Engineer: The target is a bacterial fluoroacetyl-CoA thioesterase: MKANVPLGASAEVSLKASPETLASYVGSGGLDVFSTPWMIALMERAAAAAAEPCLDPAFTTVGIAVDVRHLAGTPPGATVKAVAKLISADGARLTFEVRAEDPWGLIGEGRHERMIVDADRFLGRVSGRASGAPGNEEGR

The starting nanobody is: EVQLVESGGGLVQPGRSLTLSCAASGFTITDYAMGWYRQAPGKQRELVAAITSGWNEYADSVKGRFTISRDNAKNSIYLQMNSLRPEDTALYYCAAFSRITYRWYWGQGTQVTVSS

The two are predicted to dock like this:
Amino acid sequence: MKANVPLGASAEVSLKASPETLASYVGSGGLDVFSTPWMIALMERAAAAAAEPCLDPAFTTVGIAVDVRHLAGTPPGATVKAVAKLISADGARLTFEVRAEDPWGLIGEGRHERMIVDADRFLGRVSGRASGAPGNEEGR
Amino acid sequence: EVQLVESGGGLVQPGRSLTLSCAASGFTITDYAMGWYRQAPGKQRELVAAITSGWNEYADSVKGRFTISRDNAKNSIYLQMNSLRPEDTALYYCAAFSRITYRWYWGQGTQVTVSS
């Protein structure tokens, strides 16, 4: 299993604050500003992108924790960028430092944790919960 | 009292240029996210350009044709609109947005109509 993501692995992703990303649309508030849920989604995309090139094809990462602050509002139409950098790894548990910026500066920062998982095994456990039957995710 | 006053709109033929101006009073423009938004009939208001301390922001549809600028001494922002197209027809608003309090200030708008 190639599950060694090097410390300092990083990626940047961006998007425009389109109408679908605004707090009023997603229901996280009444204002037409870039929403906290979408800032978090962009930070997760950055972290996943930082880890993915380092994994064998059978493996991926899933988000397990988010601890961030949304520090400033972004008006509709502006570009938001997120950067993630791996700062620690404990087995399959990855901890990223995450930041987001718009054209006027920093808008959010914090930590994000992801777990390296075998994609088919993880999906098997999820399917087992939905059907009420135990999955076979441990190769038993 | 916070006011934003736009000027410079009008009727022009495709391919021509206009300069929009926005004079701000009651606040200092460098303290706010300043920009131009536009709204065509039946469409949502969209960002056209924003002036920042980092990179200036432009809608994809206007990049290379429009340029935002400011004159801090006059407390004003400008939008130079070159190579105008019929799809640029809209009511253009000067806007100030506080990124901390989330408060908007809007001008009354200036109409730009591009028609042959």
């Amino acid at each position: 299993m190639k599950a060694n993501v090097p410390l300092g692995a990083s990626a940047e992703v961006s998007l425009k604050a389109s109408p679908e990303t605004l707090a009023s649309y997603v229901g996280s508030g009444g204002l037409d500003v870039f929403s906290t849920p979408w800032m978090i989604a962009l930070m997760e995309r950055a972290a996943a992108a930082a880890a993915e090139p380092c994994l064998d094809p059978a493996f991926t990462t899933v988000g397990i924790a988010v601890d961030v602050r949304h520090l400033a509002g972004t008006p509709p139409g502006a570009t938001v960028k997120a950067v993630a950098k791996l700062i620690s790894a404990d087995g399959a548990r990855l901890t990223f430092e995450v930041r987001a910026e718009d054209p006027w500066g920093l808008i959010g920062e914090g930590r994000h944790e992801r777990m390296i998982v075998d994609a088919d095994r993880f999906l098997g456990r999820v399917s087992g919960r939905a059907s009420g039957a135990p999955g076979n995710e441990e190769g038993r | 009292e916070v006011q934003l006053v736009e000027s410079g709109g009008g009727l022009v033929q495709p391919g021509r240029s206009l300069t929009l101006s926005c004079a701000a009073s009651g606040f200092t423009i460098t303290d706010y996210a300043m920009g131009w938004y536009r709204q065509a009939p039946g469409k949502q208001r969209e960002l056209v350009a924003a002036i920042t301390s980092g990179w200036n922001e432009y809608a994809d549809s206007v990049k290379g044709r429009f340029t935002i600028s400011r004159d801090n001494a006059k407390n004003s922002i400008y939008l130079q609109m070159n190579s105008l197209r019929p799809e640029d027809t809209a009511l253009y608003y000067c806007a100030a947005f506080s990124r901390i309090t989330y408060r908007w200030y809007w001008g009354q708008g200036t109409q730009v109509t591009v028609s042959s």

Analyst: All structures and effects on binding discussed here are inferred by computation, not observed.

Engineer: Numbering each chain sequentially, the first variant puts Ser53Ile and Glu57Gly into the binder's CDR2. Ser53 only grazes target Trp104, while Glu57 lies against target Ala78, Thr79 and Pro103 and hydrogen-bonds to Thr79's side chain and backbone. What happens?

Analyst: The pair is predicted to diminish binding, and no reliable pose emerges. Glycine cannot make glutamate's side-chain bonds, a plausible cause, though either mutation could contribute.

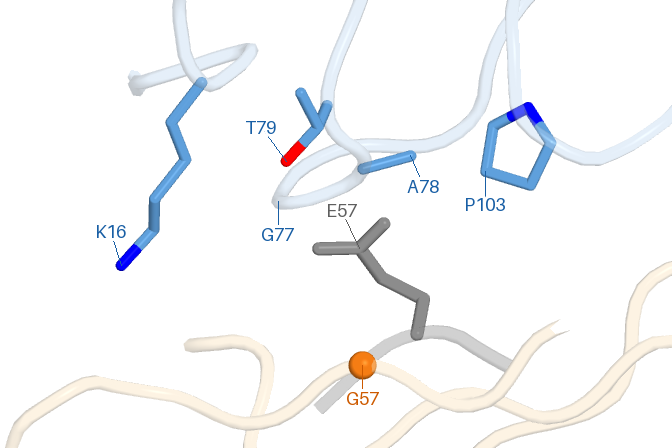
Glu57Gly near target Ala78, Thr79 and Pro103, with the old side chain gray, the new one orange and target residues blue. Throughout, dashed lines are the polar contacts of just the one model drawn; the discussion ignores those that don't recur across predictions.

Engineer: What about Ser53Pro with Gly54Leu, again in the starting design? These CDR2 residues just brush target Trp104 and Pro103, respectively.

Analyst: This variant is superior by the score and becomes the best design so far. Pro53 rests on target Trp104, and Leu54 meets target Pro103, adding a hydrogen bond between their backbones. The added nonpolar contact probably outweighs the hydrogen bonds that binder Ile51 and Arg99 lose to target Trp104.

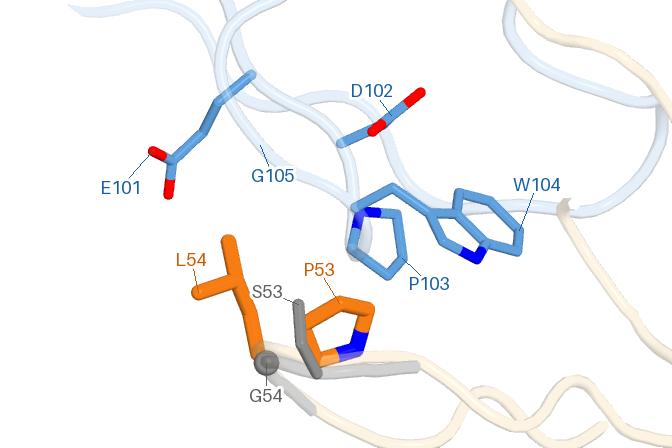
Gly54Leu and Ser53Pro beside target Pro103 and Trp104.

Engineer: Suppose those residues, now against target Trp104 and Pro103, change again through Pro53Tyr and Leu54Met.

Analyst: The result is far inferior by the score, with no dependable placement on the target. Tyrosine may be too bulky, or the loop may need proline's rigidity and leucine's branched shape.

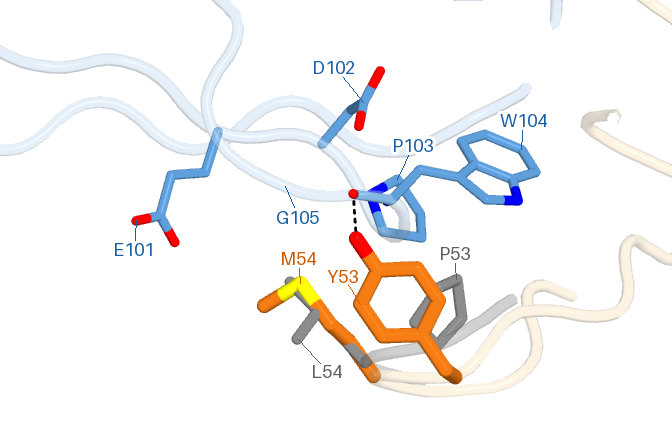
Leu54Met and Pro53Tyr with target Pro103 and Trp104.

Engineer: How does Pro53Ser fare with Tyr102Phe? Pro53 sits on target Trp104, and Tyr102, in CDR3, touches target Leu31 and Gly73.

Analyst: It is inferior by the score. Phe102 keeps both contacts, whereas Ser53 only skims target Pro103 and Trp104. That suggests lost proline packing, although the missing tyrosine hydroxyl may also matter.

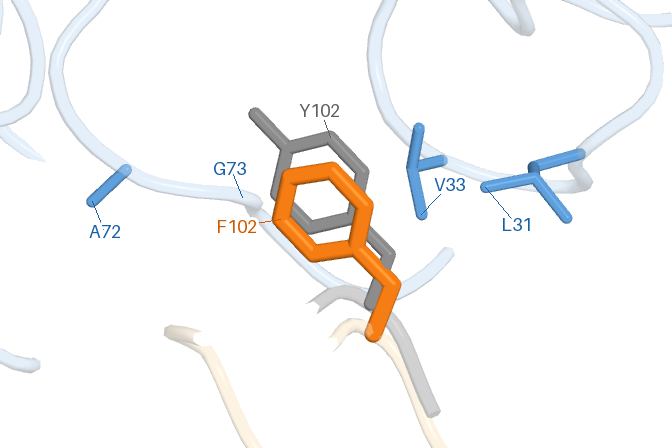
Tyr102Phe near target Leu31, Val33 and Gly73.

Engineer: Next come Thr52Val and Ala59Ile in CDR2. Thr52 contacts target Pro103 and Trp104 and hydrogen-bonds to Pro103's backbone; Ala59 scarcely reaches target Lys16.

Analyst: Together they are predicted to diminish binding greatly, and the pose is uncertain. Valine resembles threonine in shape but lacks its hydrogen-bonding hydroxyl, and isoleucine adds bulk. Either could be responsible.

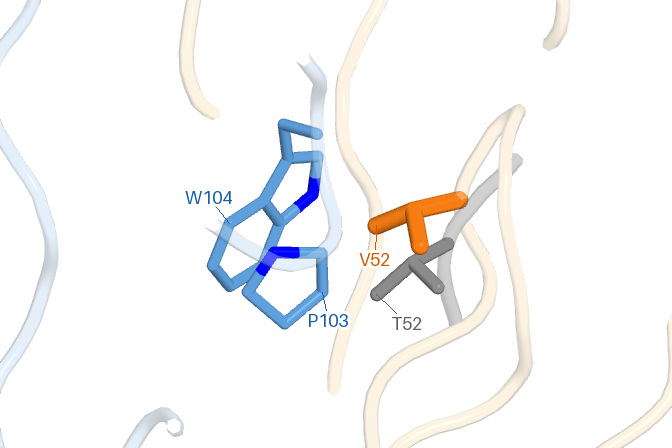
Thr52Val beside target Pro103 and Trp104.

Engineer: And Thr52Val with Leu54Tyr? Both existing residues touch target Pro103 and bond to its backbone.

Analyst: By the score, this is far inferior to the best design so far. There is no trustworthy pose to interpret. Valine is shared with the previous variant, which makes it suspect, but an aromatic ring at 54 may also fit poorly.

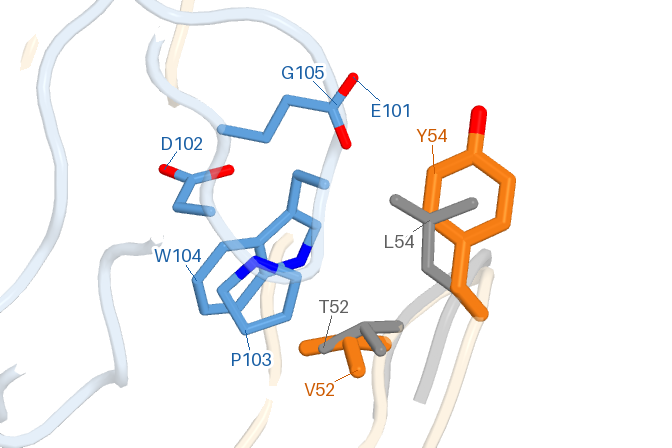
Thr52Val and Leu54Tyr along target Glu101 to Gly105.

Engineer: What does Arg99Trp do alone? This CDR3 arginine forms a salt bridge with target Asp102, hydrogen-bonds to the backbone of target Gly73 and leans on target Trp104.

Analyst: It is predicted to diminish binding. Trp99 retains only the contact with target Trp104, and binder Thr52 loses its bond to target Pro103. A large ring apparently cannot replace arginine's charge and hydrogen bonds.

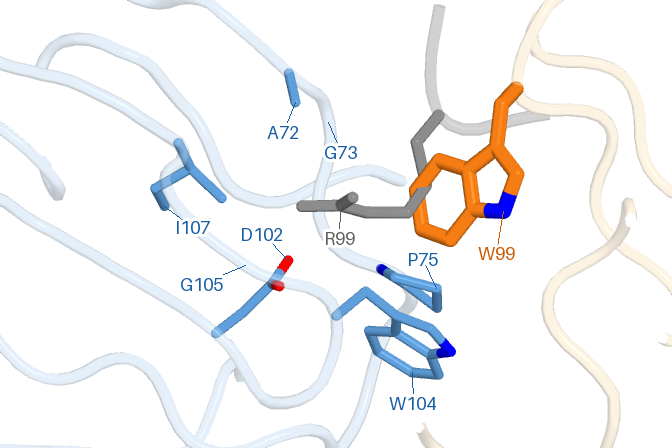
Arg99Trp among target Gly73, Asp102 and Trp104.

Engineer: Consider Thr52Gly with Trp55Tyr in CDR2. Thr52 has its bond to target Pro103, and Trp55 spreads across target Thr79, Lys81, Asp102 and Pro103.

Analyst: These mutations are predicted to boost binding greatly, and both carry forward. Gly52 hardly touches the target, but binder Ile51 regains its backbone bond to target Trp104, and Leu54 now also reaches target Glu101 and Gly105. Tyr55 bonds to the backbone of target Thr79 and keeps the other contacts. Removing the side chain at 52 may let the loop settle closer, though this variant alone cannot assign credit.

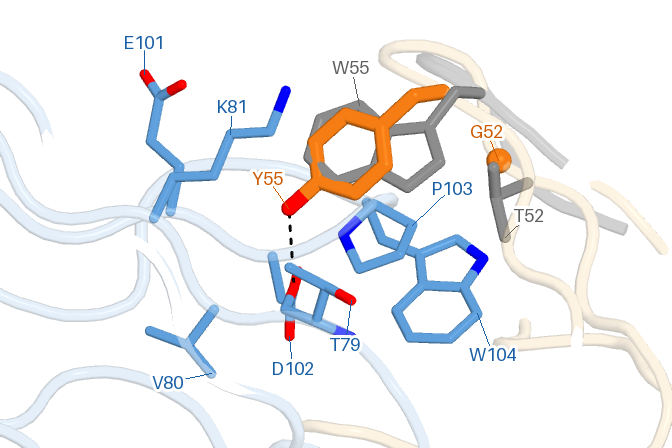
Trp55Tyr and Thr52Gly with target Thr79, Lys81, Pro103 and Trp104.

Engineer: On that background, what about Arg99Asn and Tyr102Phe? Arg99 touches target Ala72, Gly73 and Trp104, pairs with Asp102, and bonds to the Gly73, Gly105 and Leu106 backbones. Tyr102 still meets target Leu31 and Gly73.

Analyst: The combination is inferior by the score. Phe102 preserves its contacts, but Asn99 touches only target Ala72. Being short and neutral, asparagine probably cannot span arginine's network.

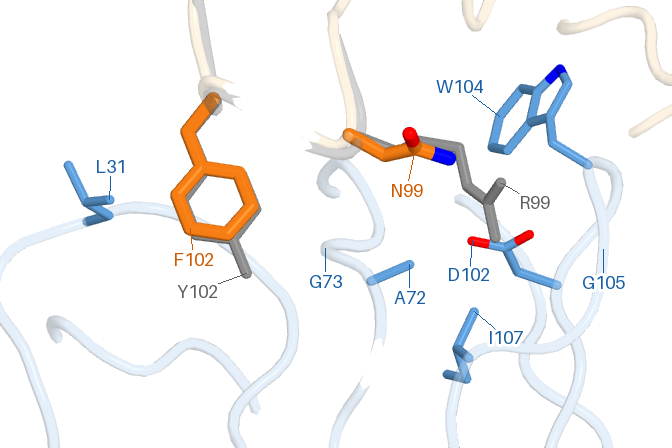
Arg99Asn and Tyr102Phe near target Leu31, Ala72, Gly73 and Asp102.

Engineer: Another variant combines Leu54Glu and Phe97Tyr. Leu54 lies against target Glu101, Pro103 and Gly105; Phe97, in CDR3, against target Val33, Gly73, Thr74 and Pro75.

Analyst: That is predicted to diminish binding sharply. Glu54 makes no lasting contact, Tyr97 keeps only target Gly73, and binder Tyr55 loses its hold on target Thr79, Lys81 and Asp102, despite new contacts elsewhere. A carboxylate may be repelled near target Glu101 and Asp102, and the added hydroxyl may not suit Phe97's largely nonpolar surroundings.

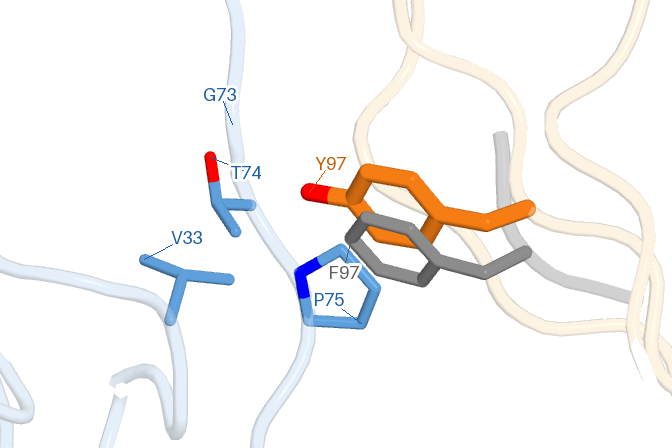
Phe97Tyr beside target Val33, Gly73, Thr74 and Pro75.

Engineer: What of Gly52Thr with Tyr102Phe? Gly52 only brushes target Pro103 and Trp104, while Tyr102 rests on target Leu31 and Gly73.

Analyst: It comes out far inferior by the score. Thr52 contacts target Pro103 and Trp104, yet binder Ile51 loses its backbone bond and Leu54 loses target Glu101 and Gly105. Phe102's contacts are unchanged. Threonine seems to gain contact at its neighbours' expense, though its effect is not isolated here.

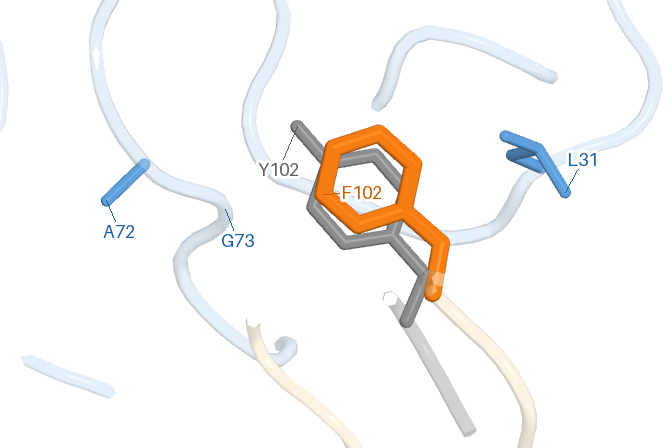
Tyr102Phe with target Leu31, Ala72 and Gly73.

Engineer: Now take Ala33Asn with Leu54Tyr. Ala33, in CDR1, touches target Trp104, and Leu54 covers target Glu101, Pro103 and Gly105.

Analyst: Binding is predicted to diminish greatly, with no credible pose to show why. Both replacements are larger and more polar, so either might disturb a close fit around this target loop.

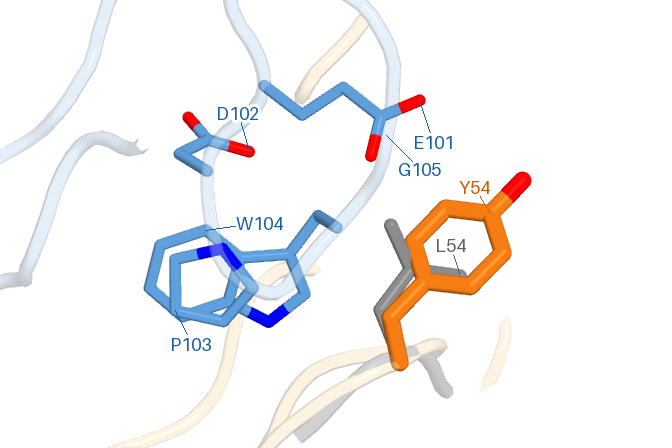
Leu54Tyr, laid onto the earlier design's pose, near target Glu101, Pro103 and Gly105.

Engineer: And Ala33Ile with Arg99His? Both existing residues touch target Trp104, and Arg99 also has its salt bridge and backbone bonds.

Analyst: This pair is far inferior by the score. Ile33 contacts target Pro75 and Trp104, but His99 merely grazes target Gly73. Some contacts appear elsewhere, while binder Leu54 loses packing and Tyr55 its hydrogen bond. Losing arginine's network probably hurts, and isoleucine may displace CDR2.

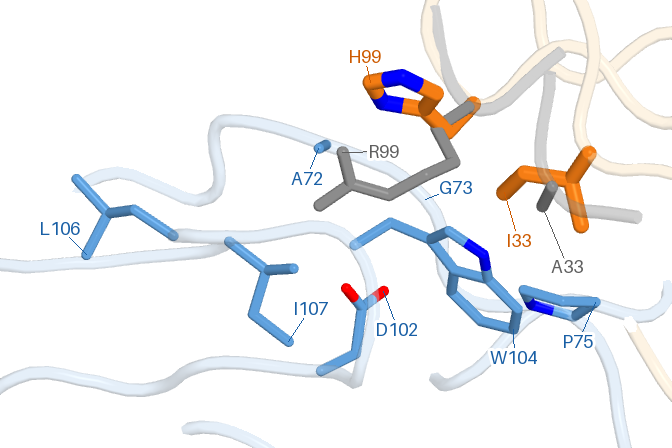
Arg99His and Ala33Ile among target Gly73, Pro75, Asp102 and Trp104.

Engineer: How about Glu57Phe alone? Glu57 now forms a salt bridge with target Lys16, besides touching target Ala78 and bonding to Thr79.

Analyst: That single mutation is predicted to diminish binding severely, leaving no convincing pose. Phenylalanine offers neither charge nor side-chain hydrogen bonds. The earlier glycine lacks these too, suggesting that this site favors glutamate's polar chemistry.

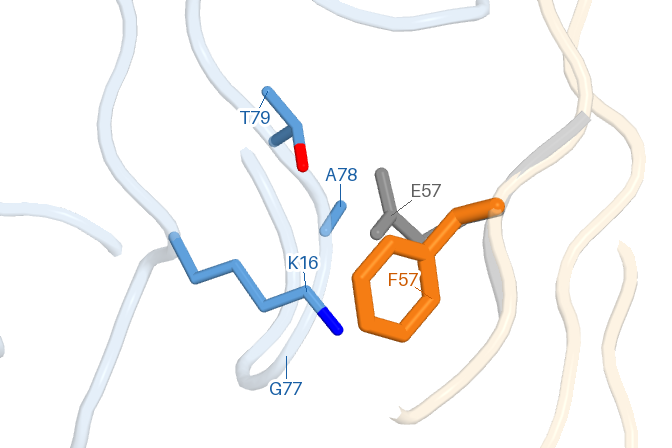
Glu57Phe, laid onto the earlier design's pose, beside target Lys16, Ala78 and Thr79.

Engineer: What happens with Met34Ile in CDR1? Met34 makes only glancing contact with target Trp104.

Analyst: The variant is about level by the score and is not kept. Ile34 remains marginal to the interface, which may explain the tolerance, although binder Ala33 gains contact with target Pro75.

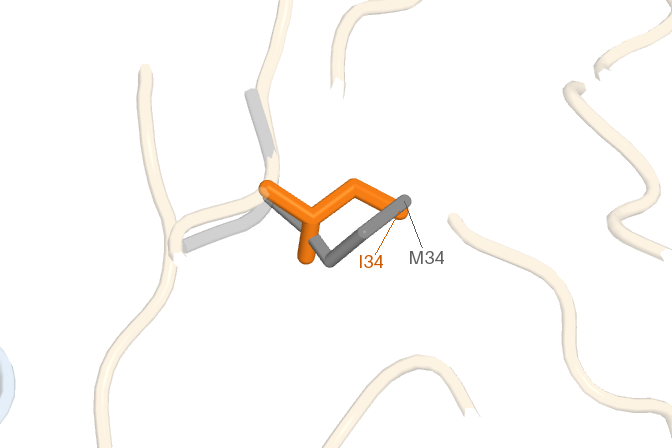
Met34Ile, with no target residue close enough to be drawn.

Engineer: And Tyr55Trp? Tyr55 bonds to the backbone of target Thr79 and lies against target Lys81, Asp102 and Pro103.

Analyst: Restoring tryptophan is predicted to boost binding, giving the best design so far. Trp55 rests against all of those residues, so its broader ring seems worth more than tyrosine's hydrogen bond. This also credits the earlier paired gain to Thr52Gly, now the only difference from the design that preceded it.

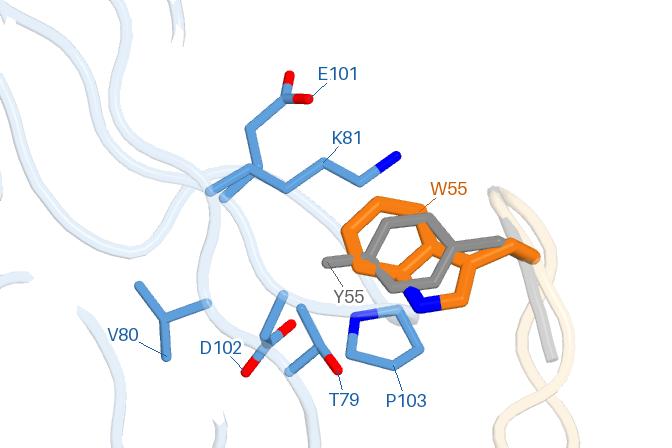
Tyr55Trp against target Thr79, Lys81, Asp102 and Pro103.

Engineer: From there, what about Tyr58Phe and Tyr102Leu? Tyr58, in CDR2, bonds through its backbone to target Lys16, and Tyr102 touches target Leu31 and Gly73.

Analyst: Predicted binding is essentially unchanged, so neither carries forward. Phe58 keeps the bond, which needs no hydroxyl, and Leu102 still meets target Leu31. A sizeable nonpolar side chain may suffice there.

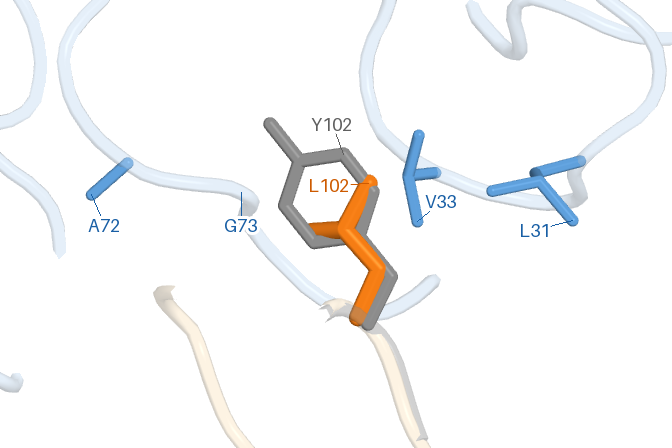
Tyr102Leu near target Leu31, Val33 and Gly73.

Engineer: How do Arg99Leu and Tyr102Thr fare? Arg99 links target Asp102 with the Gly73, Gly105 and Leu106 backbones, while Tyr102 lies on target Leu31 and Gly73.

Analyst: They are inferior by the score. Leu99 touches only target Trp104, and Thr102 scarcely reaches target Leu31. Lost polar bonds and reduced packing could both contribute.

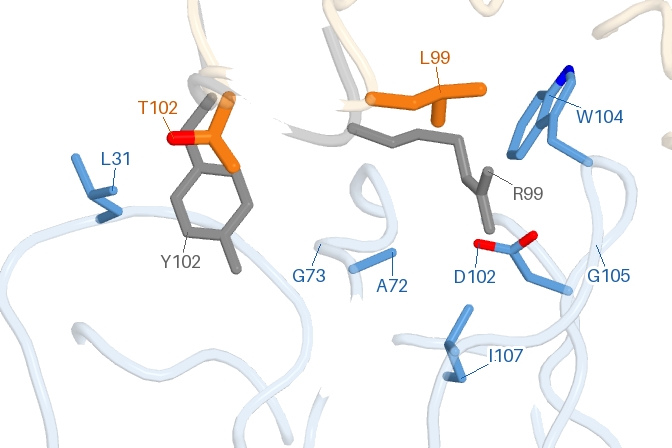
Arg99Leu and Tyr102Thr with target Leu31, Gly73, Asp102 and Trp104.

Engineer: Which design is best overall?

Analyst: The one carrying Thr52Gly, Ser53Pro and Gly54Leu, with Trp55 restored. It is far superior to the start by the score, and its interface is predicted with confidence. Its sequence is: EVQLVESGGGLVQPGRSLTLSCAASGFTITDYAMGWYRQAPGKQRELVAAIGPLWNEYADSVKGRFTISRDNAKNSIYLQMNSLRPEDTALYYCAAFSRITYRWYWGQGTQVTVSS

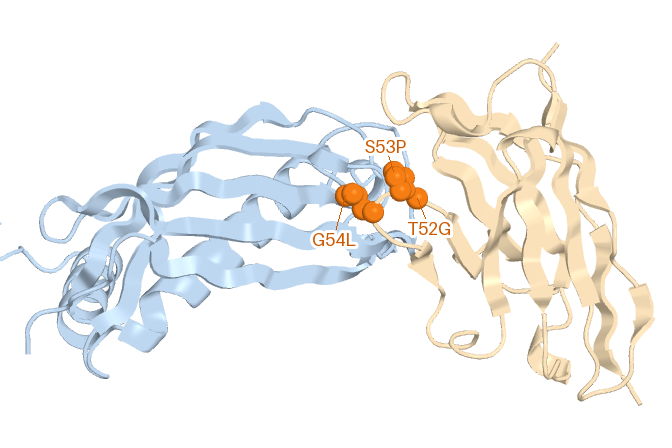
The whole final complex, with the target pale blue, the binder pale orange and side chains that differ from the start as orange spheres.

Engineer: So what does this target want from a binder?

Analyst: The predictions favor a CDR2 fitted closely around target Pro103 and Trp104. That means glycine at binder position 52, apparently to make room, proline and leucine at 53 and 54 for nonpolar contact, and a broad tryptophan ring at 55. They also favor two charged anchors on the binder: Glu57 for target Lys16 and Thr79, and Arg99 for target Asp102 and the nearby backbone.

A small Ala33 and a nonpolar Phe97 look worth keeping on the binder, although that evidence comes from paired mutations. Its positions 34, 58 and 102 appear more tolerant, provided 102 still reaches target Leu31. The predictions argue against replacing either anchor or returning a branched side chain to 52 and, less directly, against aromatic residues at 53 or 54 and a negative charge at 54.